Engineer: What chemical problem does this site on the SCP domain of tomato pathogenesis-related protein 1A1 pose?

The target sequence is: LNAHNAARRRVGVGPMTWDDGLAAYAQNYANQRADDCGMIHSDGPYGENLAAAFPQLNAAGAVKMWDDEKQWYDYNSNTCAPGKVCGHYTQVVWRKSVRLGCARVRCNSGWVFITCNY

The starting minibinder is: GLYKISMEIGQEAVDEGYDVAMIPSSDGRKAIIKIKDPESGKIVKEIVIEEAKDEKEMEKLKKIYEDLGYEVEEIKDDDGNPALLAVLKEPKNN

Predicted complex (target, then binder):
């Protein structure tokens, strides 16, 4: 939560609050991926950012990966540089997303899976 | 899908002693893989895998990634569909 709100503060967007329902959704889905950390979107009703890593990734590290997309994003035109992805960053700083729930699991493969829902 | 091929590529780098992190695009048609030297903490390679729906899109994607400095190769995704593998060695870290 703190890493999201730090990124939002840097661009003048109001903070999120933790939502236990979104966190439960995230935890349940992360448990479903715990065999191999397969990066498959849950295809649910929420915004979703995923990451997988080895040997370790904490919540701040995942948010940093998503937030780093800002280097490719033009806020004034709402465009992303060709060949780049900006959708993780725009989700982190999306003004209308005011709730957050995340989960982190270590998979049987030894990889770490992180998902956040909005 | 890309999840099997991206995990295979990531695990190969792990077996070589690197730290690896990866993220998928929201539609699942692109995977971004960052390979880090654990001793220096620097990203030494970035790999992008992107599905292409036809030959015209494949040619467009090759041009885009080549212009960004990636070395490109055509591969198959998990389902046997065409995908582009783009590799950038020693991406900007500083």

Analyst: A binder has to satisfy the backbone of an exposed strand while fitting the aromatic, aliphatic and polar side chains around it. Every structure and change in binding here is a prediction, not a measurement.

The binder's first strand pairs with the target's, Val20 with target Phe54 and Met22 with target Ala52. Its first helix covers target Trp111, while its second strand and second helix meet the target loop from Pro82 to Val85. This design is our baseline until another improves on it.

Engineer: Is the design with binder mutations M7Y and E46W expected to bind the target worse?

Analyst: Yes, worse. In the first helix, Tyr7 keeps methionine's contacts with target Cys37 and Trp111 and adds a hydrogen bond to the Cys37 backbone. In the third strand, Glu46 only grazes target Lys84, whereas Trp46 reaches target Trp72. Binder Tyr3 shifts from target Ile40 to Asp36, but the contacts don't clearly explain the decline.

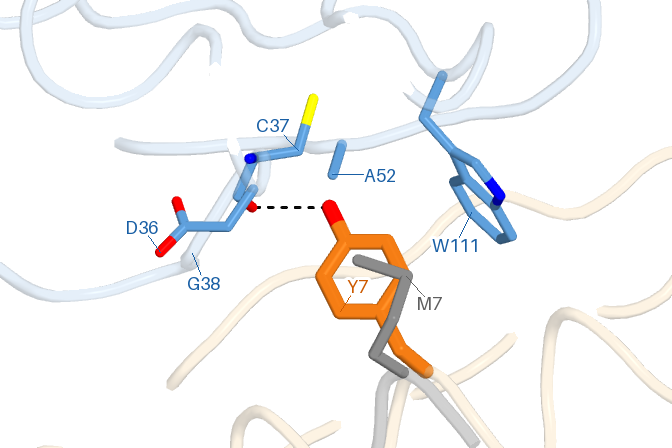
M7Y is shown near target Cys37 and Trp111, with the old side chain gray, the new one orange and target residues blue. The close-ups each come from a single predicted structure, whose polar contacts are dashed; some don't hold up in repeat predictions, and the text doesn't count them.

Engineer: With M7I and S26N, would you predict a stronger or weaker binder?

Analyst: Neither, so the baseline stays. Ile7 holds target Trp111 but gives up Cys37, and binder Val14 loses Trp111. In the loop after the first strand, Asn26 meets target Gly87 and hydrogen-bonds through its backbone to target His41, which serine only brushes. These gains and losses may cancel.

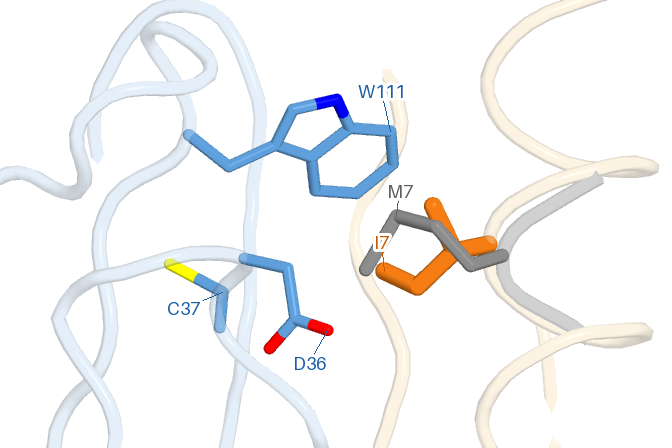
M7I is shown with target Asp36, Cys37 and Trp111.

Engineer: Do V14L and D19Y enhance predicted affinity over the baseline?

Analyst: No, they diminish it. Leu14 in the first helix still touches target Phe54 and Trp111, and Tyr19 in the first strand still touches target Pro55. However, binder Gln11 loses its hydrogen bond to Trp111, and Met7 leaves target Cys37. The added bulk may displace the helix.

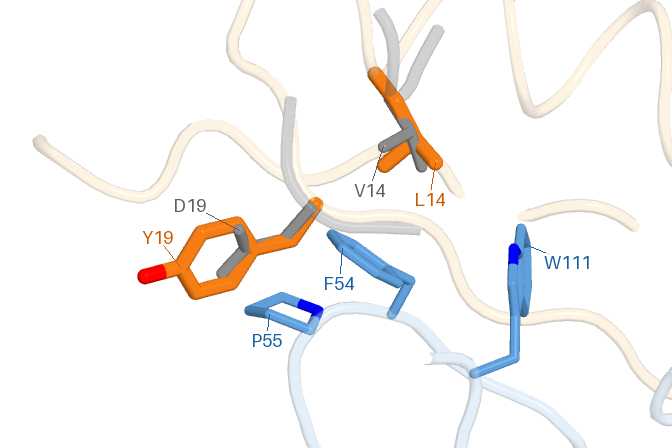
V14L and D19Y appear beside target Phe54, Pro55 and Trp111.

Engineer: Are P24V and K30I predicted to make binding worse?

Analyst: No, it is about equal. In the first strand, Val24 reproduces proline's contacts with target Met39 and Leu50 and its backbone hydrogen bond to target His88. In the second strand, Ile30 rests against target Val85 as lysine does, suggesting that a hydrocarbon surface is enough there. Binder Met22 and Ile23 lose some packing, while Asn93 gains a hydrogen bond to target Gln71. Neither mutation is kept.

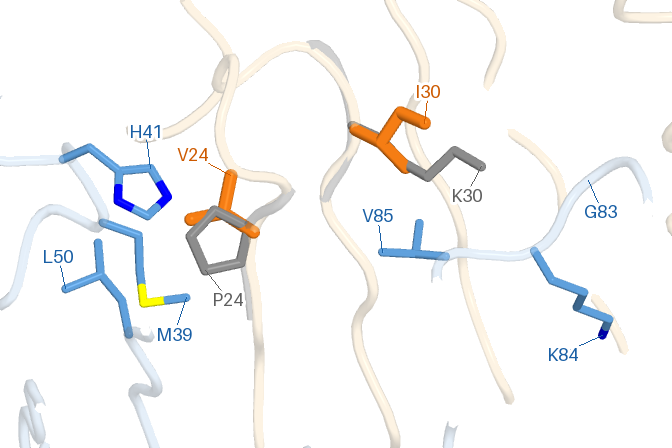
P24V and K30I are drawn with target Met39, Leu50 and Val85.

Engineer: If V20Y accompanies P24V, do you expect a stronger or weaker binder?

Analyst: Weaker. Tyr20 preserves valine's strand pairing with target Phe54 and its contact with target Trp111, but binder Val14 and Met22 both lose that tryptophan, perhaps crowded out by the new ring. Val24 keeps target Met39 and drops Leu50. Since P24V is tolerated alongside K30I, tyrosine is the likelier cause, though it isn't isolated.

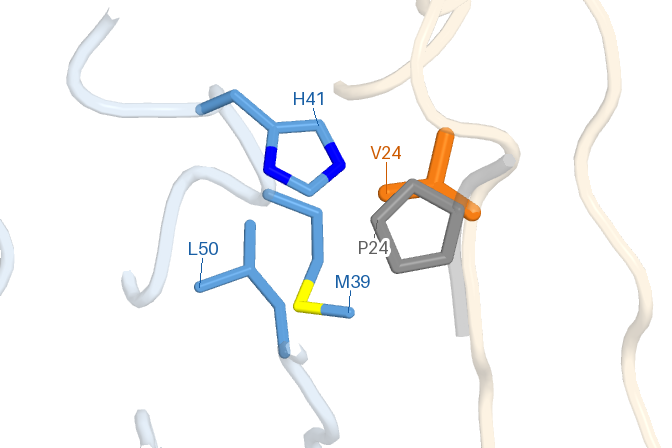
P24V is shown among target Met39, His41 and Leu50.

Engineer: Does the design with S6E and K30R show enhanced affinity in the predictions?

Analyst: No, diminished. Position 6 in the first helix only skims target Met39 with either side chain. Arg30 retains target Val85 and adds a hydrogen bond to the backbone of target Lys84. Meanwhile binder Met7, Met22 and Ile23 lose target Cys37, Met39 and Trp66, respectively. The new bond may not repay that lost packing.

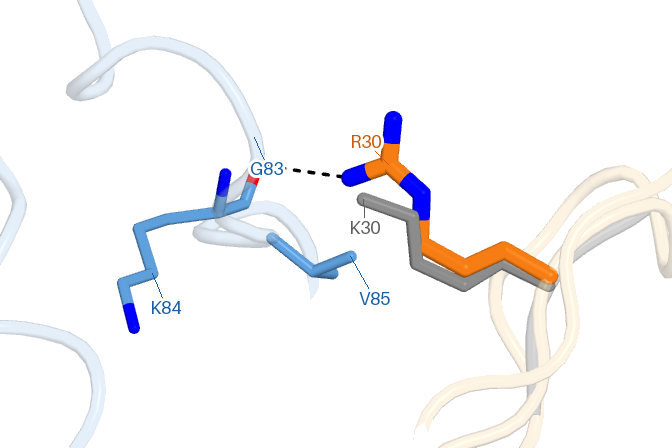
K30R appears beside target Gly83, Lys84 and Val85.

Engineer: Should we expect worse binding from M7I with V20Q?

Analyst: No, about the same, and the baseline stands. Ile7 trades target Cys37 for Asp36 while staying on Trp111. Gln20 keeps valine's contacts and adds target Ala53, although binder Val14 loses target Trp111. A flexible side chain seems tolerable at position 20.

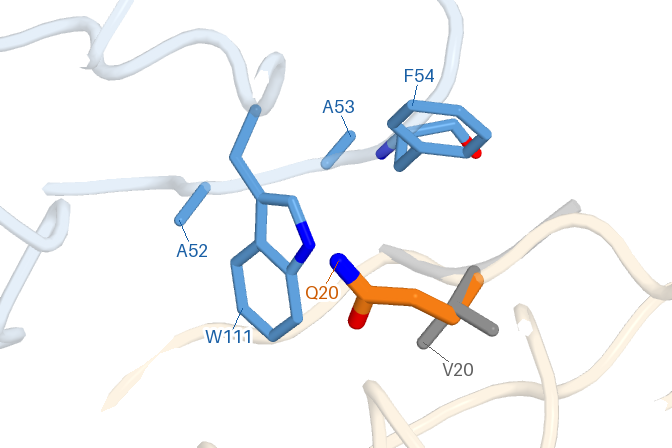
V20Q is drawn with target Ala53, Phe54 and Trp111.

Engineer: Would M7L and P24F give a stronger or weaker binder, as modelled?

Analyst: Slightly weaker. Leu7 touches target Trp111 but no longer Cys37. Phe24 keeps target Met39 and the backbone bond to target His88, yet loses Leu50. Its binder neighbours Met22 and Ile23 also shed contacts, so the ring may fit less neatly than compact proline.

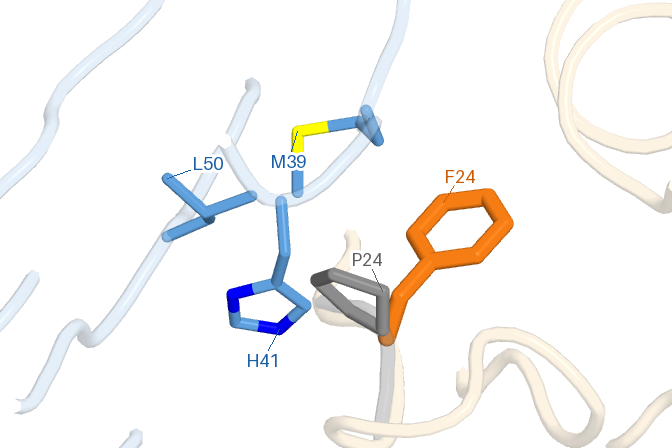
P24F is shown with target Met39, His41 and Leu50.

Engineer: Do I23T and K36I raise computed affinity above the baseline?

Analyst: Yes, and this design becomes the baseline. In the first strand, Ile23 offers only hydrocarbon to target Ala51, Met65, Trp66 and His88. Thr23 still lies against Met65 and His88, but also hydrogen-bonds to Trp66, His88 and the backbone of target Leu50. Tryptophan and histidine carry ring nitrogens, so threonine's hydroxyl plausibly satisfies polar groups that isoleucine merely covers.

Position 36 in the second strand has no lasting target contact before or after. Binder Tyr3 also gains target Met39, and Lys34 gains target Met65. The contacts point toward threonine, but the mutations arrive together.

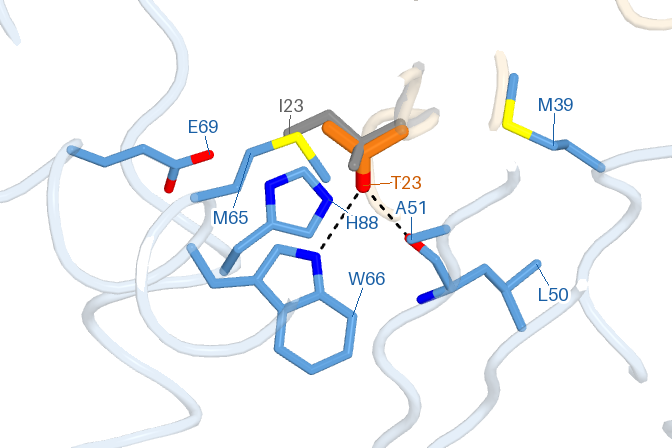
I23T is shown among target Leu50, Met65, Trp66 and His88.

Engineer: Is a design adding S26M and E39V predicted to bind worse?

Analyst: No, about equally, so neither is kept. Where Ser26 grazes target His41, Met26 reaches target Gly87 and His88. Binder position 39, in a loop, doesn't engage the target with either residue. The extra packing brings no evident benefit here.

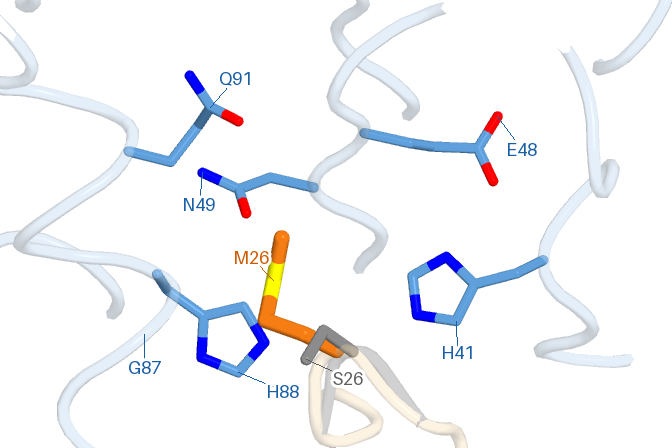
S26M appears with target His41, Gly87 and His88.

Engineer: With Y3H and G28S, is the prediction stronger or weaker binding?

Analyst: Stronger, and both join the baseline. His3 in the first helix lies against target Gly38, Met39 and Ile40, just as tyrosine does. Loop residue Ser28, like glycine, hardly meets target His41. The contacts don't explain the gain. The smaller ring could fit better, or serine could restrain the loop.

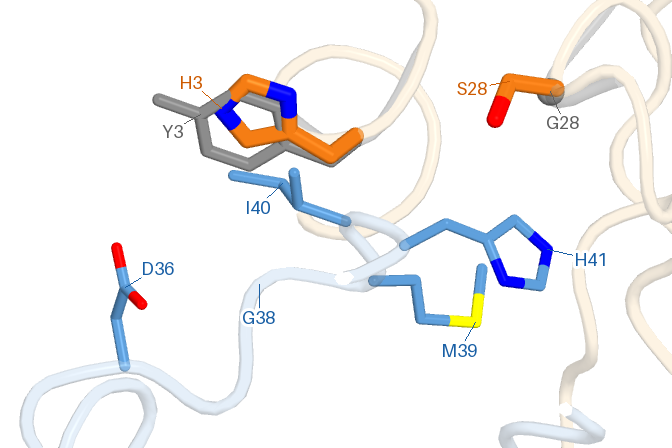
Y3H and G28S are drawn with target Gly38, Met39, Ile40 and His41.

Engineer: Does S26M paired with E90N enhance predicted affinity?

Analyst: Yes, slightly, and both carry forward. Met26 replaces serine's glancing contact with target His41 by packing against target Gly87. Loop position 90 has no stable target contact either way, and binder Leu68 loses target Gly83. Because S26M with E39V makes no difference, this small gain may depend on Asn90 or on the changed baseline.

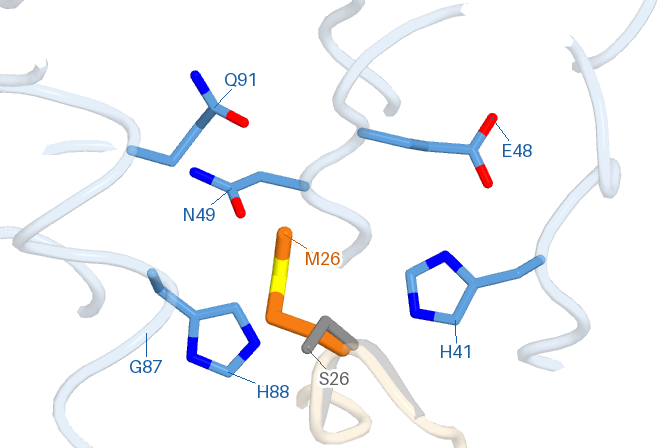
S26M is shown near target His41, Glu48 and Gly87.

Engineer: Is the design with V20F and A31M expected to bind worse?

Analyst: Yes, worse. Phe20 keeps the strand pairing and target Trp111, adding packing against target Ala53 and Phe54. In the second strand, Met31 presses on target Met39, which alanine scarcely reaches. But binder His3 loses target Gly38 and Met39, and Met7 trades target Cys37 for Asp36. The larger side chains may gain their contacts at the first helix's expense.

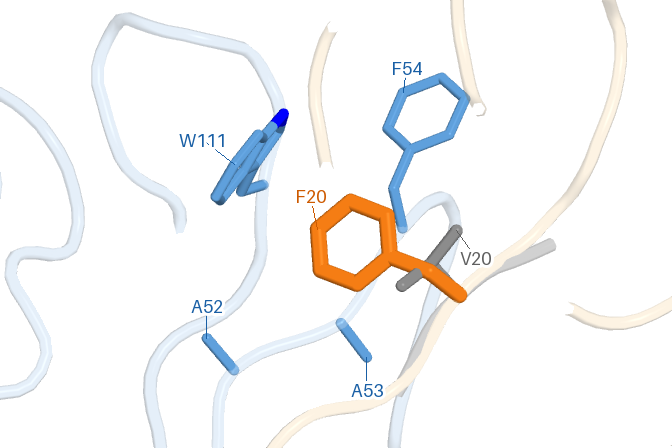
V20F appears beside target Ala53, Phe54 and Trp111.

Engineer: Would you predict a stronger or weaker binder from T23I and L88N?

Analyst: Weaker. Ile23 recovers its packing against target Ala51 and Trp66 but forfeits threonine's hydrogen bonds to target Leu50, Trp66 and His88. Binder position 88, in the fifth strand, makes no persistent target contact as leucine or asparagine. The missing hydroxyl is a plausible cause, although asparagine could also disturb the binder's fold.

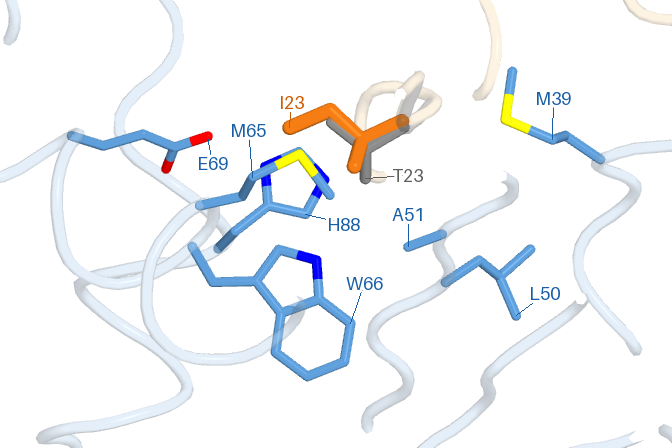
T23I is drawn with target Leu50, Ala51, Trp66 and His88.

Engineer: Does T23I with P24V improve modelled affinity over the baseline?

Analyst: No, it lowers it. Ile23 again lacks the hydrogen bonds, while Val24 keeps target Met39 and Leu50 but loses proline's contact with target His41. Binder Met26 also leaves target Gly87. Restoring isoleucine goes with a decline beside either partner mutation, which strengthens the case for threonine.

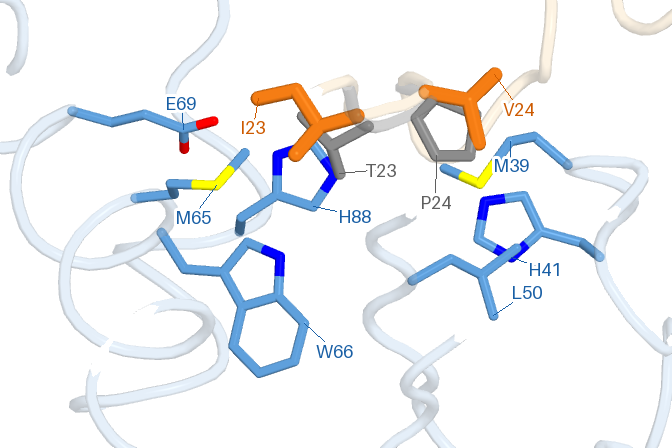
T23I and P24V are shown with target Met39, His41, Leu50, Trp66 and His88.

Engineer: On this baseline, are P24V and K30I computed to worsen binding?

Analyst: No, it stays about equal, and they aren't adopted. Val24 keeps all of proline's contacts, and Ile30 takes lysine's place against target Val85. Binder Met26 moves from target Gly87 to Glu48 and Gln91. Valine is tolerated with Thr23 present, which again suggests that T23I drives the preceding decline.

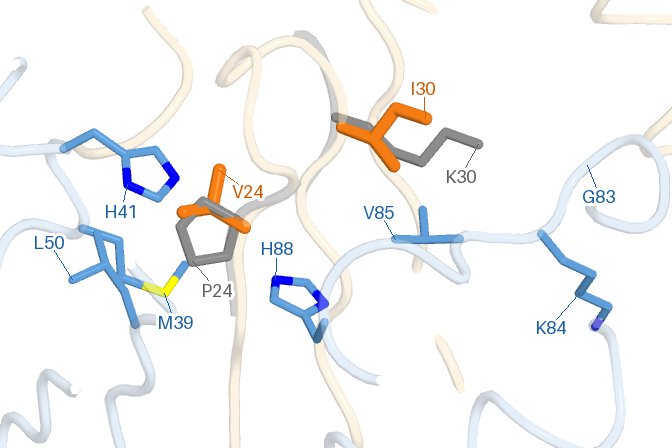
P24V and K30I appear with target Met39, His41, Leu50 and Val85.

Engineer: With K30I and E57D, do you expect stronger or weaker binding?

Analyst: Neither; it is comparable, and the baseline stays. Ile30 again preserves the contact with target Val85. Position 57 in the second helix has no sustained target contact with either acid. Binder Met26 gains target Glu48 and Leu68 regains target Gly83, without evident benefit.

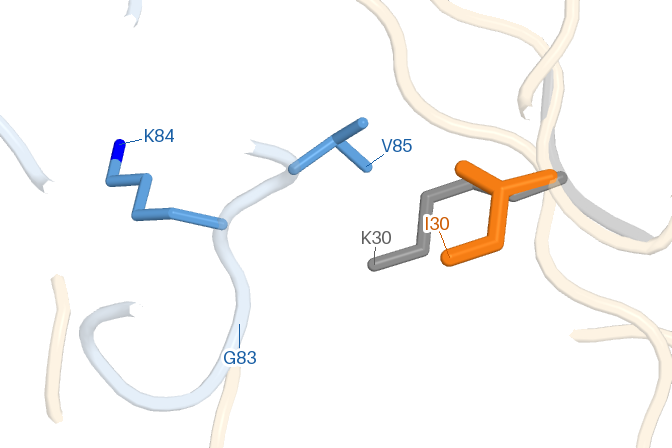
K30I is drawn beside target Gly83, Lys84 and Val85.

Engineer: Which design comes out best overall?

Analyst: The one carrying Y3H, I23T, S26M, G28S, K36I and E90N. It is predicted to bind far better than the start, with moderate confidence in the modelled interface.

Its sequence is: GLHKISMEIGQEAVDEGYDVAMTPSMDSRKAIIKIIDPESGKIVKEIVIEEAKDEKEMEKLKKIYEDLGYEVEEIKDDDGNPALLAVLKNPKNN

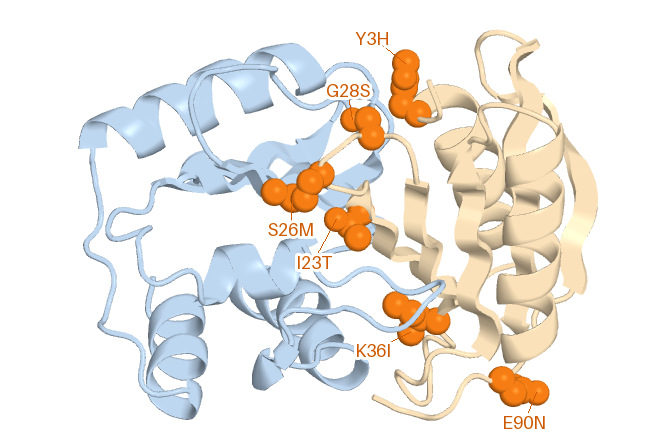
The final complex shows the target in pale blue and the binder in pale orange, with side chains that differ from the start as orange spheres.

Engineer: What does this target want from a binder?

Analyst: The predictions favor a strand whose backbone pairs with target Phe54 and Ala52 through binder positions 20 and 22. The best-supported side-chain preference is threonine at 23, small and able to hydrogen-bond to target Leu50, Trp66 and His88. Compact proline or valine suits position 24, against target Met39 and Leu50.

Around that strand, they favor nonpolar cover for target Trp111 from binder Met7, Val14, Val20 and Met22, with a hydrogen bond from Gln11. Binder positions 30 and 32 supply hydrocarbon to target Val85, and either lysine or isoleucine serves at 30. Binder His3 and Ser28 are favored as a pair, as are Met26 and Asn90, more slightly.

They argue against isoleucine at 23 and, less certainly because the mutations come in pairs, against aromatic rings at 7, 20 or 24 and extra bulk at 14 and 19. New contacts tend not to help when they cost the packing already around target Cys37, Met39 and Trp111.